User: This site looks awkward: a strand, L130 to N133, offers greasy side chains and a backbone that can pair, but charged D126, K129 and K134 sit close by. How does a binder satisfy both? The target is the host attachment protein from Oxalobacteraceae, and the binder is a nanobody. I number residues straight along each chain.

Target sequence: MAATWIVSANASRARFFSQSNLTDPLEEFEDMVNDAARLSTSEVETDRMGPTSAGKSIHNVGGATPNKTFEPKQMPDKRAAEFFARDIAEYLLRAHREGRFQQLSLVVSPQFLGALRKFLDPSLQDAVKLELNKDYTHFSPEELRQHIQMH
Starting binder: QVQLQESGGGLVQPGGSLRLSCAASGDISSLYKTGWYRQAPGHQRELVAVKYNDGKEEYTESVKGRFTISRDNARKMVYLQMNSLKPEDTAVYYCNARLATDVDDITWFDNYWGQGTQVTVSS

Backbone model:
Amino acid sequence: MAATWIVSANASRARFFSQSNLTDPLEEFEDMVNDAARLSTSEVETDRMGPTSAGKSIHNVGGATPNKTFEPKQMPDKRAAEFFARDIAEYLLRAHREGRFQQLSLVVSPQFLGALRKFLDPSLQDAVKLELNKDYTHFSPEELRQHIQMH
Amino acid sequence: QVQLQESGGGLVQPGGSLRLSCAASGDISSLYKTGWYRQAPGHQRELVAVKYNDGKEEYTESVKGRFTISRDNARKMVYLQMNSLKPEDTAVYYCNARLATDVDDITWFDNYWGQGTQVTVSS
């Protein structure tokens, strides 16, 4: 029987499980953490969706005229989430092309699912068997299995 | 259950045209997207054209501007108009219907495939 992969994810974490048969336990084999989600500082980056900005590495104190850079990057978590979603999608595409799974189940927080879908290759989208818009990244494998099994 | 039947394949000269038809039977009320895939000998099945239930269309790059997908909801038909055909378009063409069924918080996807229709482009 072809393997099914289950991805349980939010913008900060993605856990990957495999299951050979519908009744088998889920086997976790990968746990990705979004490094930007581990930043607890107030670090904010300038929004780069506008025109390309000139260098902004200003460290001068006093006397310096403030740079007219747009204040501040409005959604730094959003950019980090998009990079994370792209990383997940690239990992999945490579594994799918290598034949490591035939079907994909997505259990992804509502806030992150849109970002993830944006980067999924059409072949991956066609392999999706199940979508659940919930953040179950805190569940044990058995708890997760019970929630995605038949109702 | 959903069943799909393709028709309209055949032999055509380069530069010619064909129109493929796919008739669906069964309950397609939960249709998510439908479209056409093709497979040449020794190659993997590839997407050709797909139409989502919201009307969005996608085409593989090699057929853009030459192929047009359309759908007749009343007759449960999907069509592929293929113009300016090239030998590289030679393949078995398969109709696909992908359904999305919501049960509680879970969306289940199911794919249905036709048997395929041969398209051959040669002089």

Model: It has to match grease with grease, pair backbones, and answer each charge. One caution: the structures and every effect on binding here come from a structure prediction model and its scoring of the interface, not from measurement.

User: Take Y52L/D110P/N111G first. What do the old residues do?

Model: In CDR2, binder Y52 only grazes target Q125. In CDR3, D110 forms a salt bridge with K129, and the N111 side chain H-bonds to the backbone of D126. The mutant is far inferior by the score, so the starting design remains the running best. The model settles on no dependable placement, leaving no new contacts to read. Proline cannot replace aspartate's charge, which may contribute, but the three replacements are not separated.

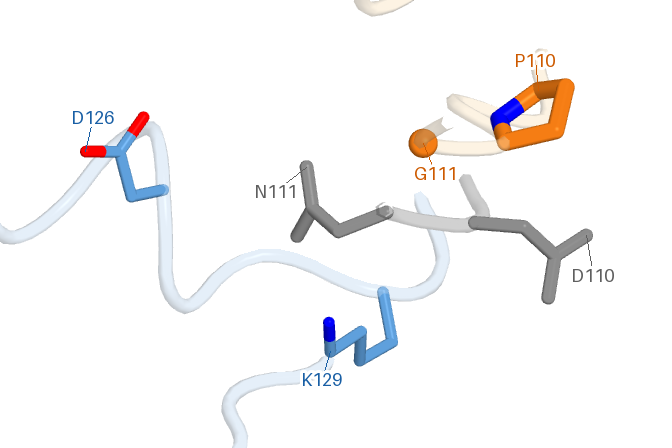
Close-up of D110P and N111G near target D126 and K129, with old side chains gray, new ones orange and target residues blue. These views use one predicted model apiece and draw its polar contacts as dashes; the text counts only contacts that most of the models share.

User: And Y52F/I106V/T107L/F109L, mostly in CDR3?

Model: I106 packs against L130, L132 and H151. T107 pairs backbone to backbone with E131, and F109 does so with K129 while its ring covers V128, K129 and E131. Y52 still just grazes Q125. This mutant scores far below the starting design, which stays in place. Again the predicted pose is unreliable. Leucine is greasy but lacks phenylalanine's aromatic ring, a possible cost at 109, though any of the four could be responsible.

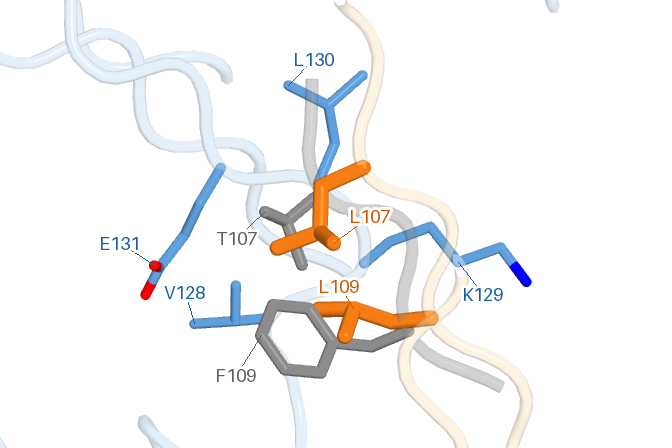
Close-up of T107L and F109L, laid onto the earlier design's pose, with target V128, K129, L130 and E131.

User: What about D102T/T107I/W108I, also in CDR3?

Model: D102 has no lasting contact with the target, T107 holds its backbone pairing with E131, and W108 packs on L130. By the model, this mutant is more likely to bind, and it becomes the running best. I107 keeps the pairing, while I108 reaches both L130 and M150. Greasy isoleucine probably suits those nonpolar neighbors; the contacts show no role for D102T.

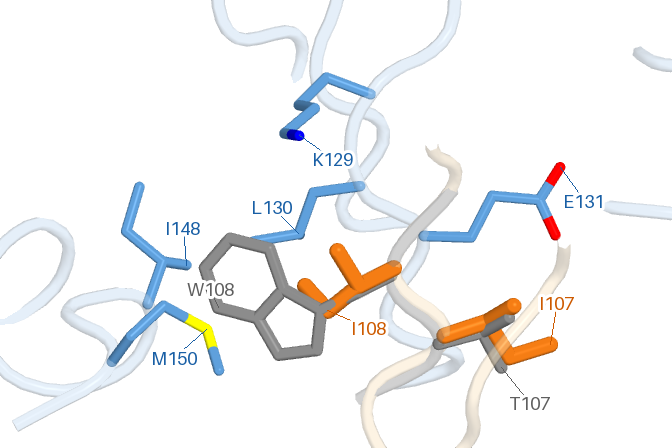
Close-up of T107I and W108I with target K129, L130, E131, I148 and M150.

User: Now K33N/E58Y/I106S, one replacement in each CDR. K33 has a salt bridge with D126, doesn't it?

Model: Yes. E58 has no steady partner, and I106 now packs on L130 and L132. The modelled interface improves, and all three replacements are carried forward. N33 H-bonds to Q125 instead, Y58 packs on P122, and framework L47 joins it on P122 and S123. S106 lies against L132 and H151. There are costs: R98 loses its contacts with D126, and Y37 trades its H-bond there for one to Q125. The new aromatic contact with proline plausibly helps, but the gain belongs to the set.

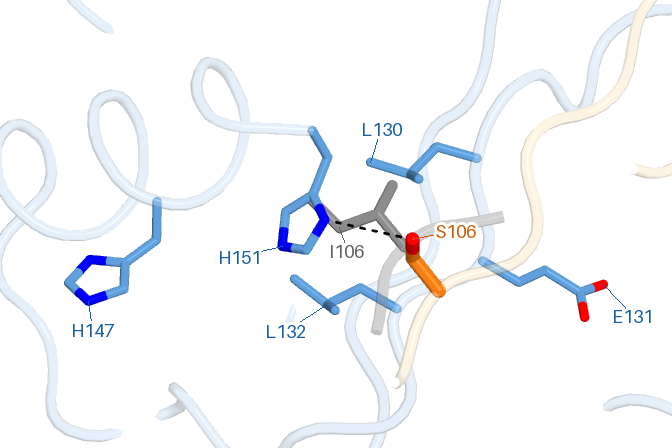
Close-up of I106S with target L130, E131, L132, H147 and H151.

User: Next, V50L/I107W/I108N. What is at stake?

Model: V50 in CDR2 brushes Q125, I107 carries the backbone pairing with E131, and I108 lightly touches K129, L130 and H151. The mutant is far less likely to bind, by the model, and is dropped. No trustworthy arrangement emerges. Polar asparagine is probably a poorer neighbor for L130 than isoleucine, though that alone need not explain so large a fall.

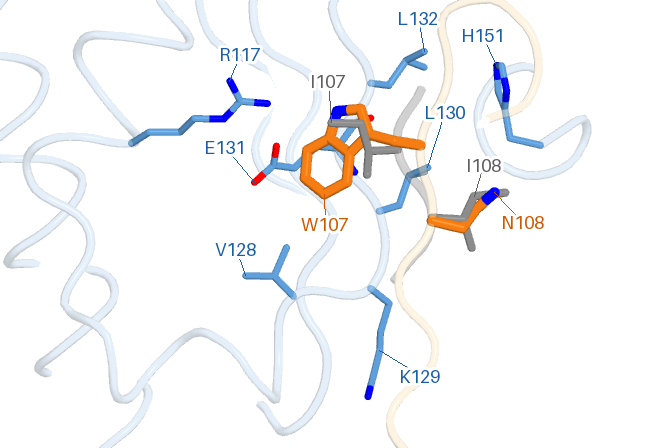
Close-up of I107W and I108N, laid onto the earlier design's pose, with target R117, V128, K129, L130, E131, L132 and H151.

User: Then Y52H/S106P/I108P/F109W, which puts two prolines in CDR3?

Model: S106 packs on L132 and H151, and F109 keeps its ring contacts and its pairing with K129. I108 touches the target lightly, as does Y52, at P122 and Q125. The modelled interface deteriorates badly, and the running best is unchanged. The binding pose is lost in the prediction. Rigid prolines beside residues that pair through their backbones are a likely problem, but F109W and Y52H changed too.

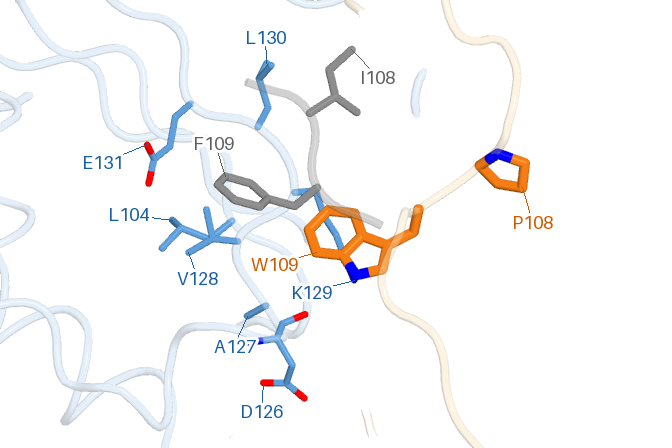
Close-up of I108P and F109W, laid onto the earlier design's pose, with target L104, D126, A127, V128, K129, L130 and E131.

User: How does N33L/R98H/I108Q do?

Model: N33 H-bonds to Q125. The R98 side chain, in CDR3, packs on Q125 and H-bonds to the backbone of Q125 and V128, while I108 makes only its light contacts. By the score this mutant is far inferior, and it is set aside. Its placement is too uncertain to interpret. Leucine's side chain cannot H-bond as asparagine's does, which may be part of the loss.

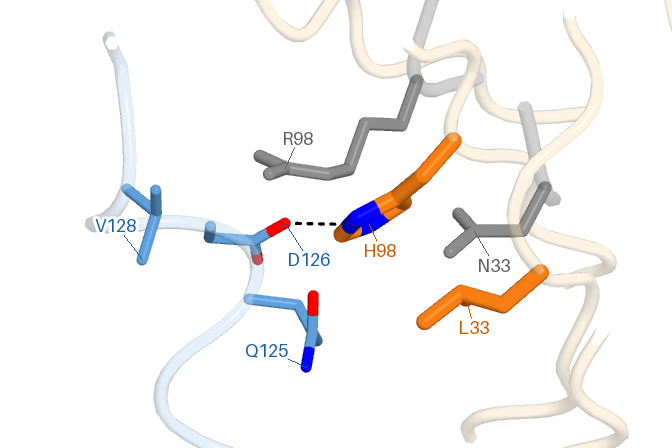
Close-up of N33L and R98H with target Q125, D126 and V128.

User: I108L/F109S/N111D?

Model: I108 touches lightly, F109 packs and pairs along the strand, and N111 both packs on D126 and H-bonds to its backbone. The result falls far below the running best, which stands. No settled interface is predicted. Aspartate at 111 would bring a second negative charge to D126, a plausible penalty, but F109S is an equally open suspect.

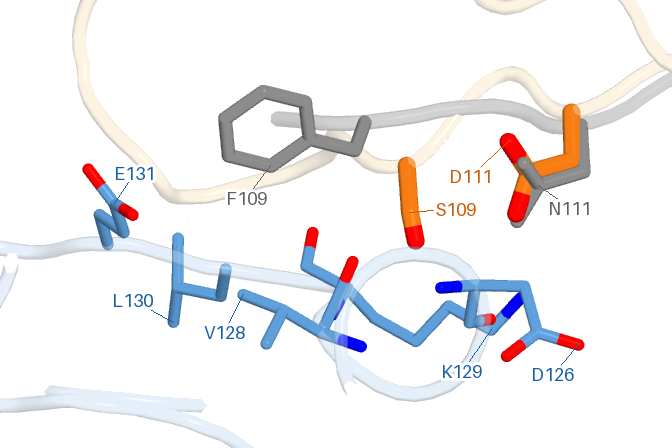
Close-up of F109S and N111D, laid onto the earlier design's pose, with target D126, V128, K129, L130 and E131.

User: And V50I/Y52L/D105G/I107V?

Model: D105, in CDR3, does the most here: it pairs backbone to backbone with N133, packs on K134 and forms a salt bridge with it. I107 pairs with E131; V50 and Y52 touch only lightly. This mutant is far less likely to bind, by the model, and is not kept. V107 preserves its pairing, and I50 and L52 still graze the helix end, but G105 merely brushes N133. Y37 also loses its H-bond to Q125, and S106 its packing on H151. Glycine has no charge to offer K134, probably a large part of the loss.

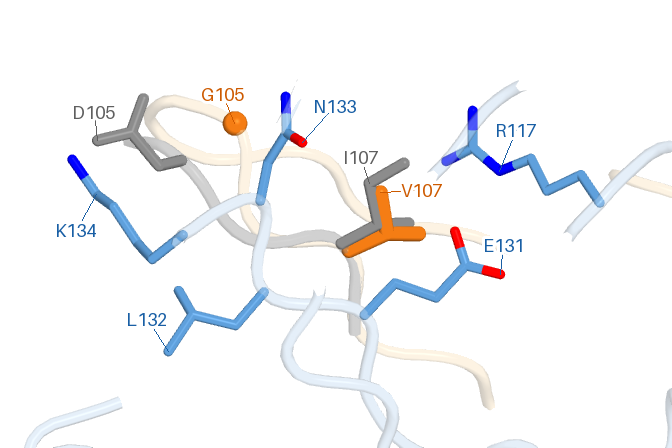
Close-up of D105G and I107V with target R117, E131, L132, N133 and K134.

User: Does N33S/Y58F/R98V fare differently?

Model: The old residues are N33, H-bonded to Q125; Y58, packed on P122; and R98, with its side-chain bonds to the backbone of Q125 and V128. The mutant is inferior by the score, though not drastically, and the running best holds. F58 still packs on P122, but S33 finds no steady partner and V98 only grazes Q125. Y32 gains packing there, while Y37 and N111 lose H-bonds. Valine cannot make arginine's polar contacts, a likely contributor.

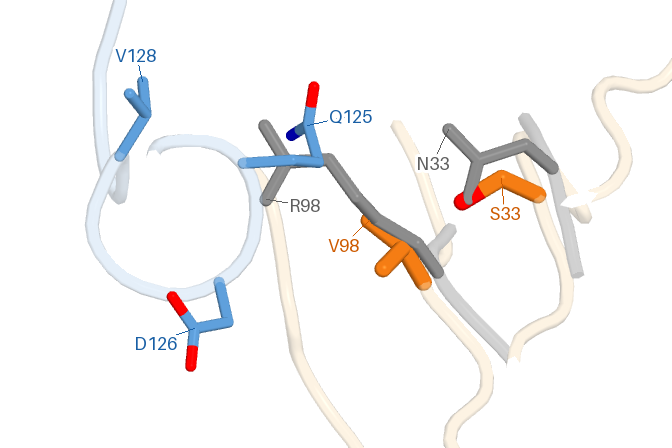
Close-up of N33S and R98V with target Q125, D126 and V128.

User: Y58H/R98L/N111G changes three contact residues. What happens?

Model: Y58 packs on P122, R98 holds Q125 and V128, and N111 holds D126. The modelled interface deteriorates severely, so nothing carries forward. The model gives no reliable new contacts. Leucine and glycine cannot supply the side-chain H-bonds they replace, which fits the drop without dividing the blame.

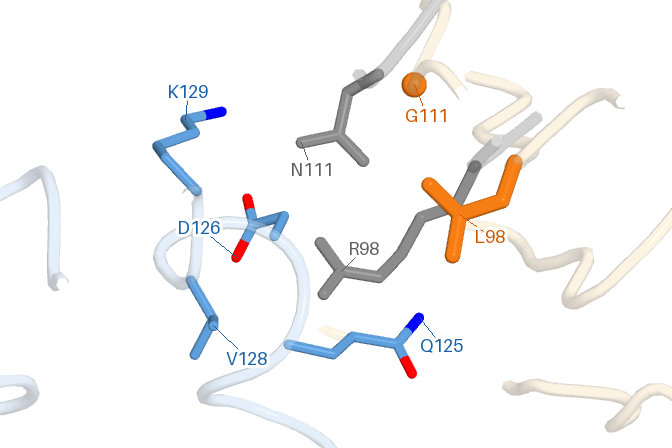
Close-up of R98L and N111G, laid onto the earlier design's pose, with target Q125, D126, V128 and K129.

User: V50L/Y52N/R98I?

Model: V50 and Y52 make light contacts around Q125, and R98 anchors to the backbone there and at V128. This one scores far below the running best, which is retained. The predicted complex is not dependable. Uncharged, greasy isoleucine probably serves poorly in arginine's place, with the other two replacements as possible accomplices.

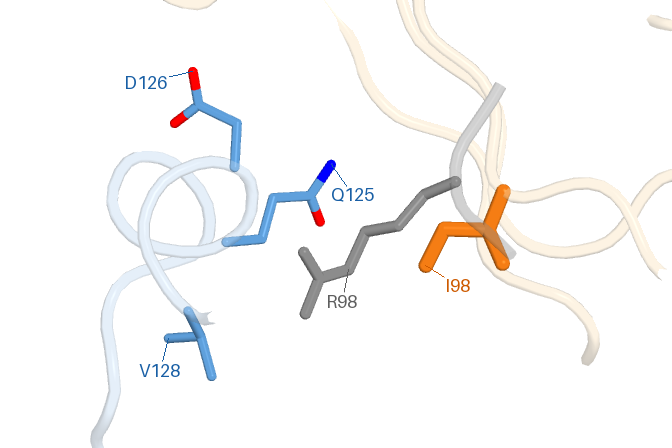
Close-up of R98I, laid onto the earlier design's pose, with target Q125, D126 and V128.

User: Y52F/I107L/I108L/N111K keeps the middle of CDR3 greasy. Is that enough?

Model: I107 pairs with E131, I108 and Y52 touch lightly, and N111 packs on and H-bonds to D126. It is not enough: the mutant is far inferior by the score and is rejected. No firm pose survives. The contacts do not explain why, since leucine is as greasy as isoleucine and lysine's charge is opposite to D126's.

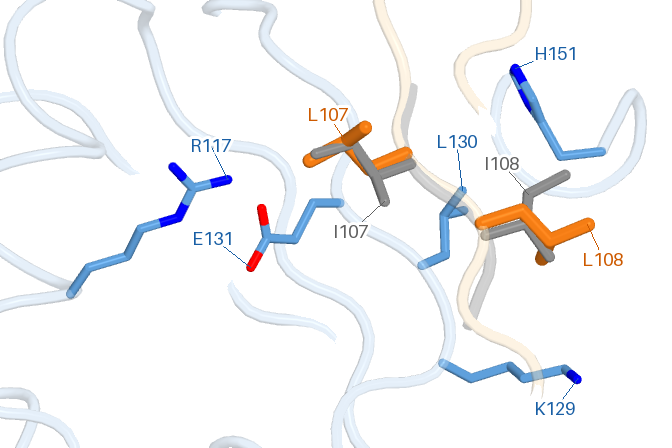
Close-up of I107L and I108L with target R117, K129, L130, E131 and H151.

User: Y58W/R98Q/D105S?

Model: Y58 packs on P122, R98 binds Q125 and V128, and D105 answers K134. The mutant is less likely to bind, by the model, and the running best stays. W58 keeps P122, and Q98 keeps the backbone of Q125 but not V128. S105 retains its pairing with N133 and packing on K134, without the salt bridge. Y37 and N111 lose H-bonds, and L47 leaves S123. Losing the charge at 105 likely hurts, alongside the weaker hold at 98.

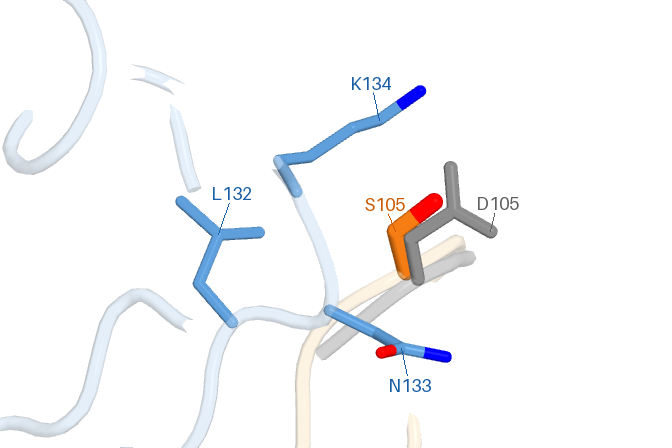
Close-up of D105S with target L132, N133 and K134.

User: And I28L/V50A/E57A/V103T, mostly away from the target?

Model: Only V50 touches it, grazing Q125; the other three have no steady contact. The mutant is superior by the score and replaces the running best. A50 still grazes Q125, and Y52 gains an H-bond to it. Yet N33 and Y37 lose theirs, and R98 lets go of V128, so the contacts do not explain the gain.

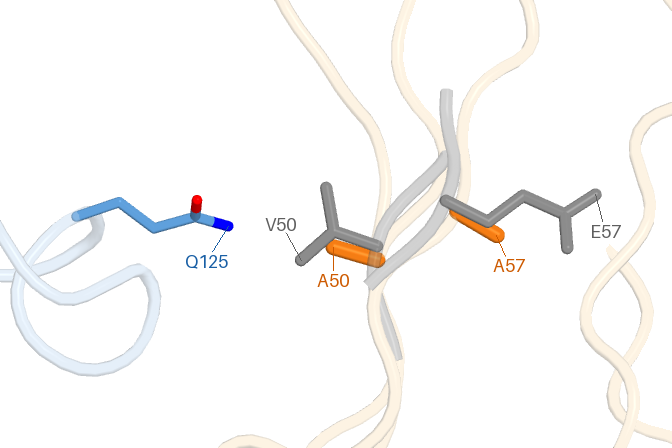
Close-up of V50A and E57A with target Q125.

User: So where does the design end up?

Model: That last mutant is the overall best, and by the score it is far superior to the start. It combines D102T/T107I/W108I, K33N/E58Y/I106S and I28L/V50A/E57A/V103T. The predicted interface is confident, but whether it really binds is unknown.

Final binder: QVQLQESGGGLVQPGGSLRLSCAASGDLSSLYNTGWYRQAPGHQRELVAAKYNDGKAYYTESVKGRFTISRDNARKMVYLQMNSLKPEDTAVYYCNARLATTTDDSIIFDNYWGQGTQVTVSS

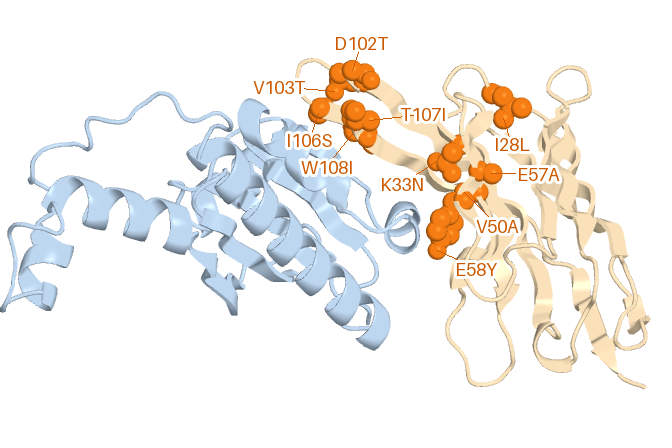
The whole final complex, with the target pale blue, the binder pale orange and the side chains that differ from the start as orange spheres.

User: What does this target want from a binder, then?

Model: The predictions favor a CDR3 that pairs with the strand. Positions 105, 107 and 109 carry the backbone pairing. At 105, keep aspartate for K134; both mutants without it score lower. At 109, keep phenylalanine, since leucine, tryptophan and serine appear only in far inferior mutants. Isoleucine is favored at 107 and 108, and proline looks risky in this stretch. Serine is accepted at 106.

Around the helix end, keep arginine at 98 and asparagine at 111: every mutant that replaces either one loses. An aromatic residue at 58 suits P122, and tyrosine is the safest choice there. Keep tyrosine at 52 as well, and prefer small alanine to leucine or isoleucine at 50.

Avoid trading polar or charged anchors for greasy side chains. Since replacements always came in groups, treat each of these as a lead to test singly, not a proven rule.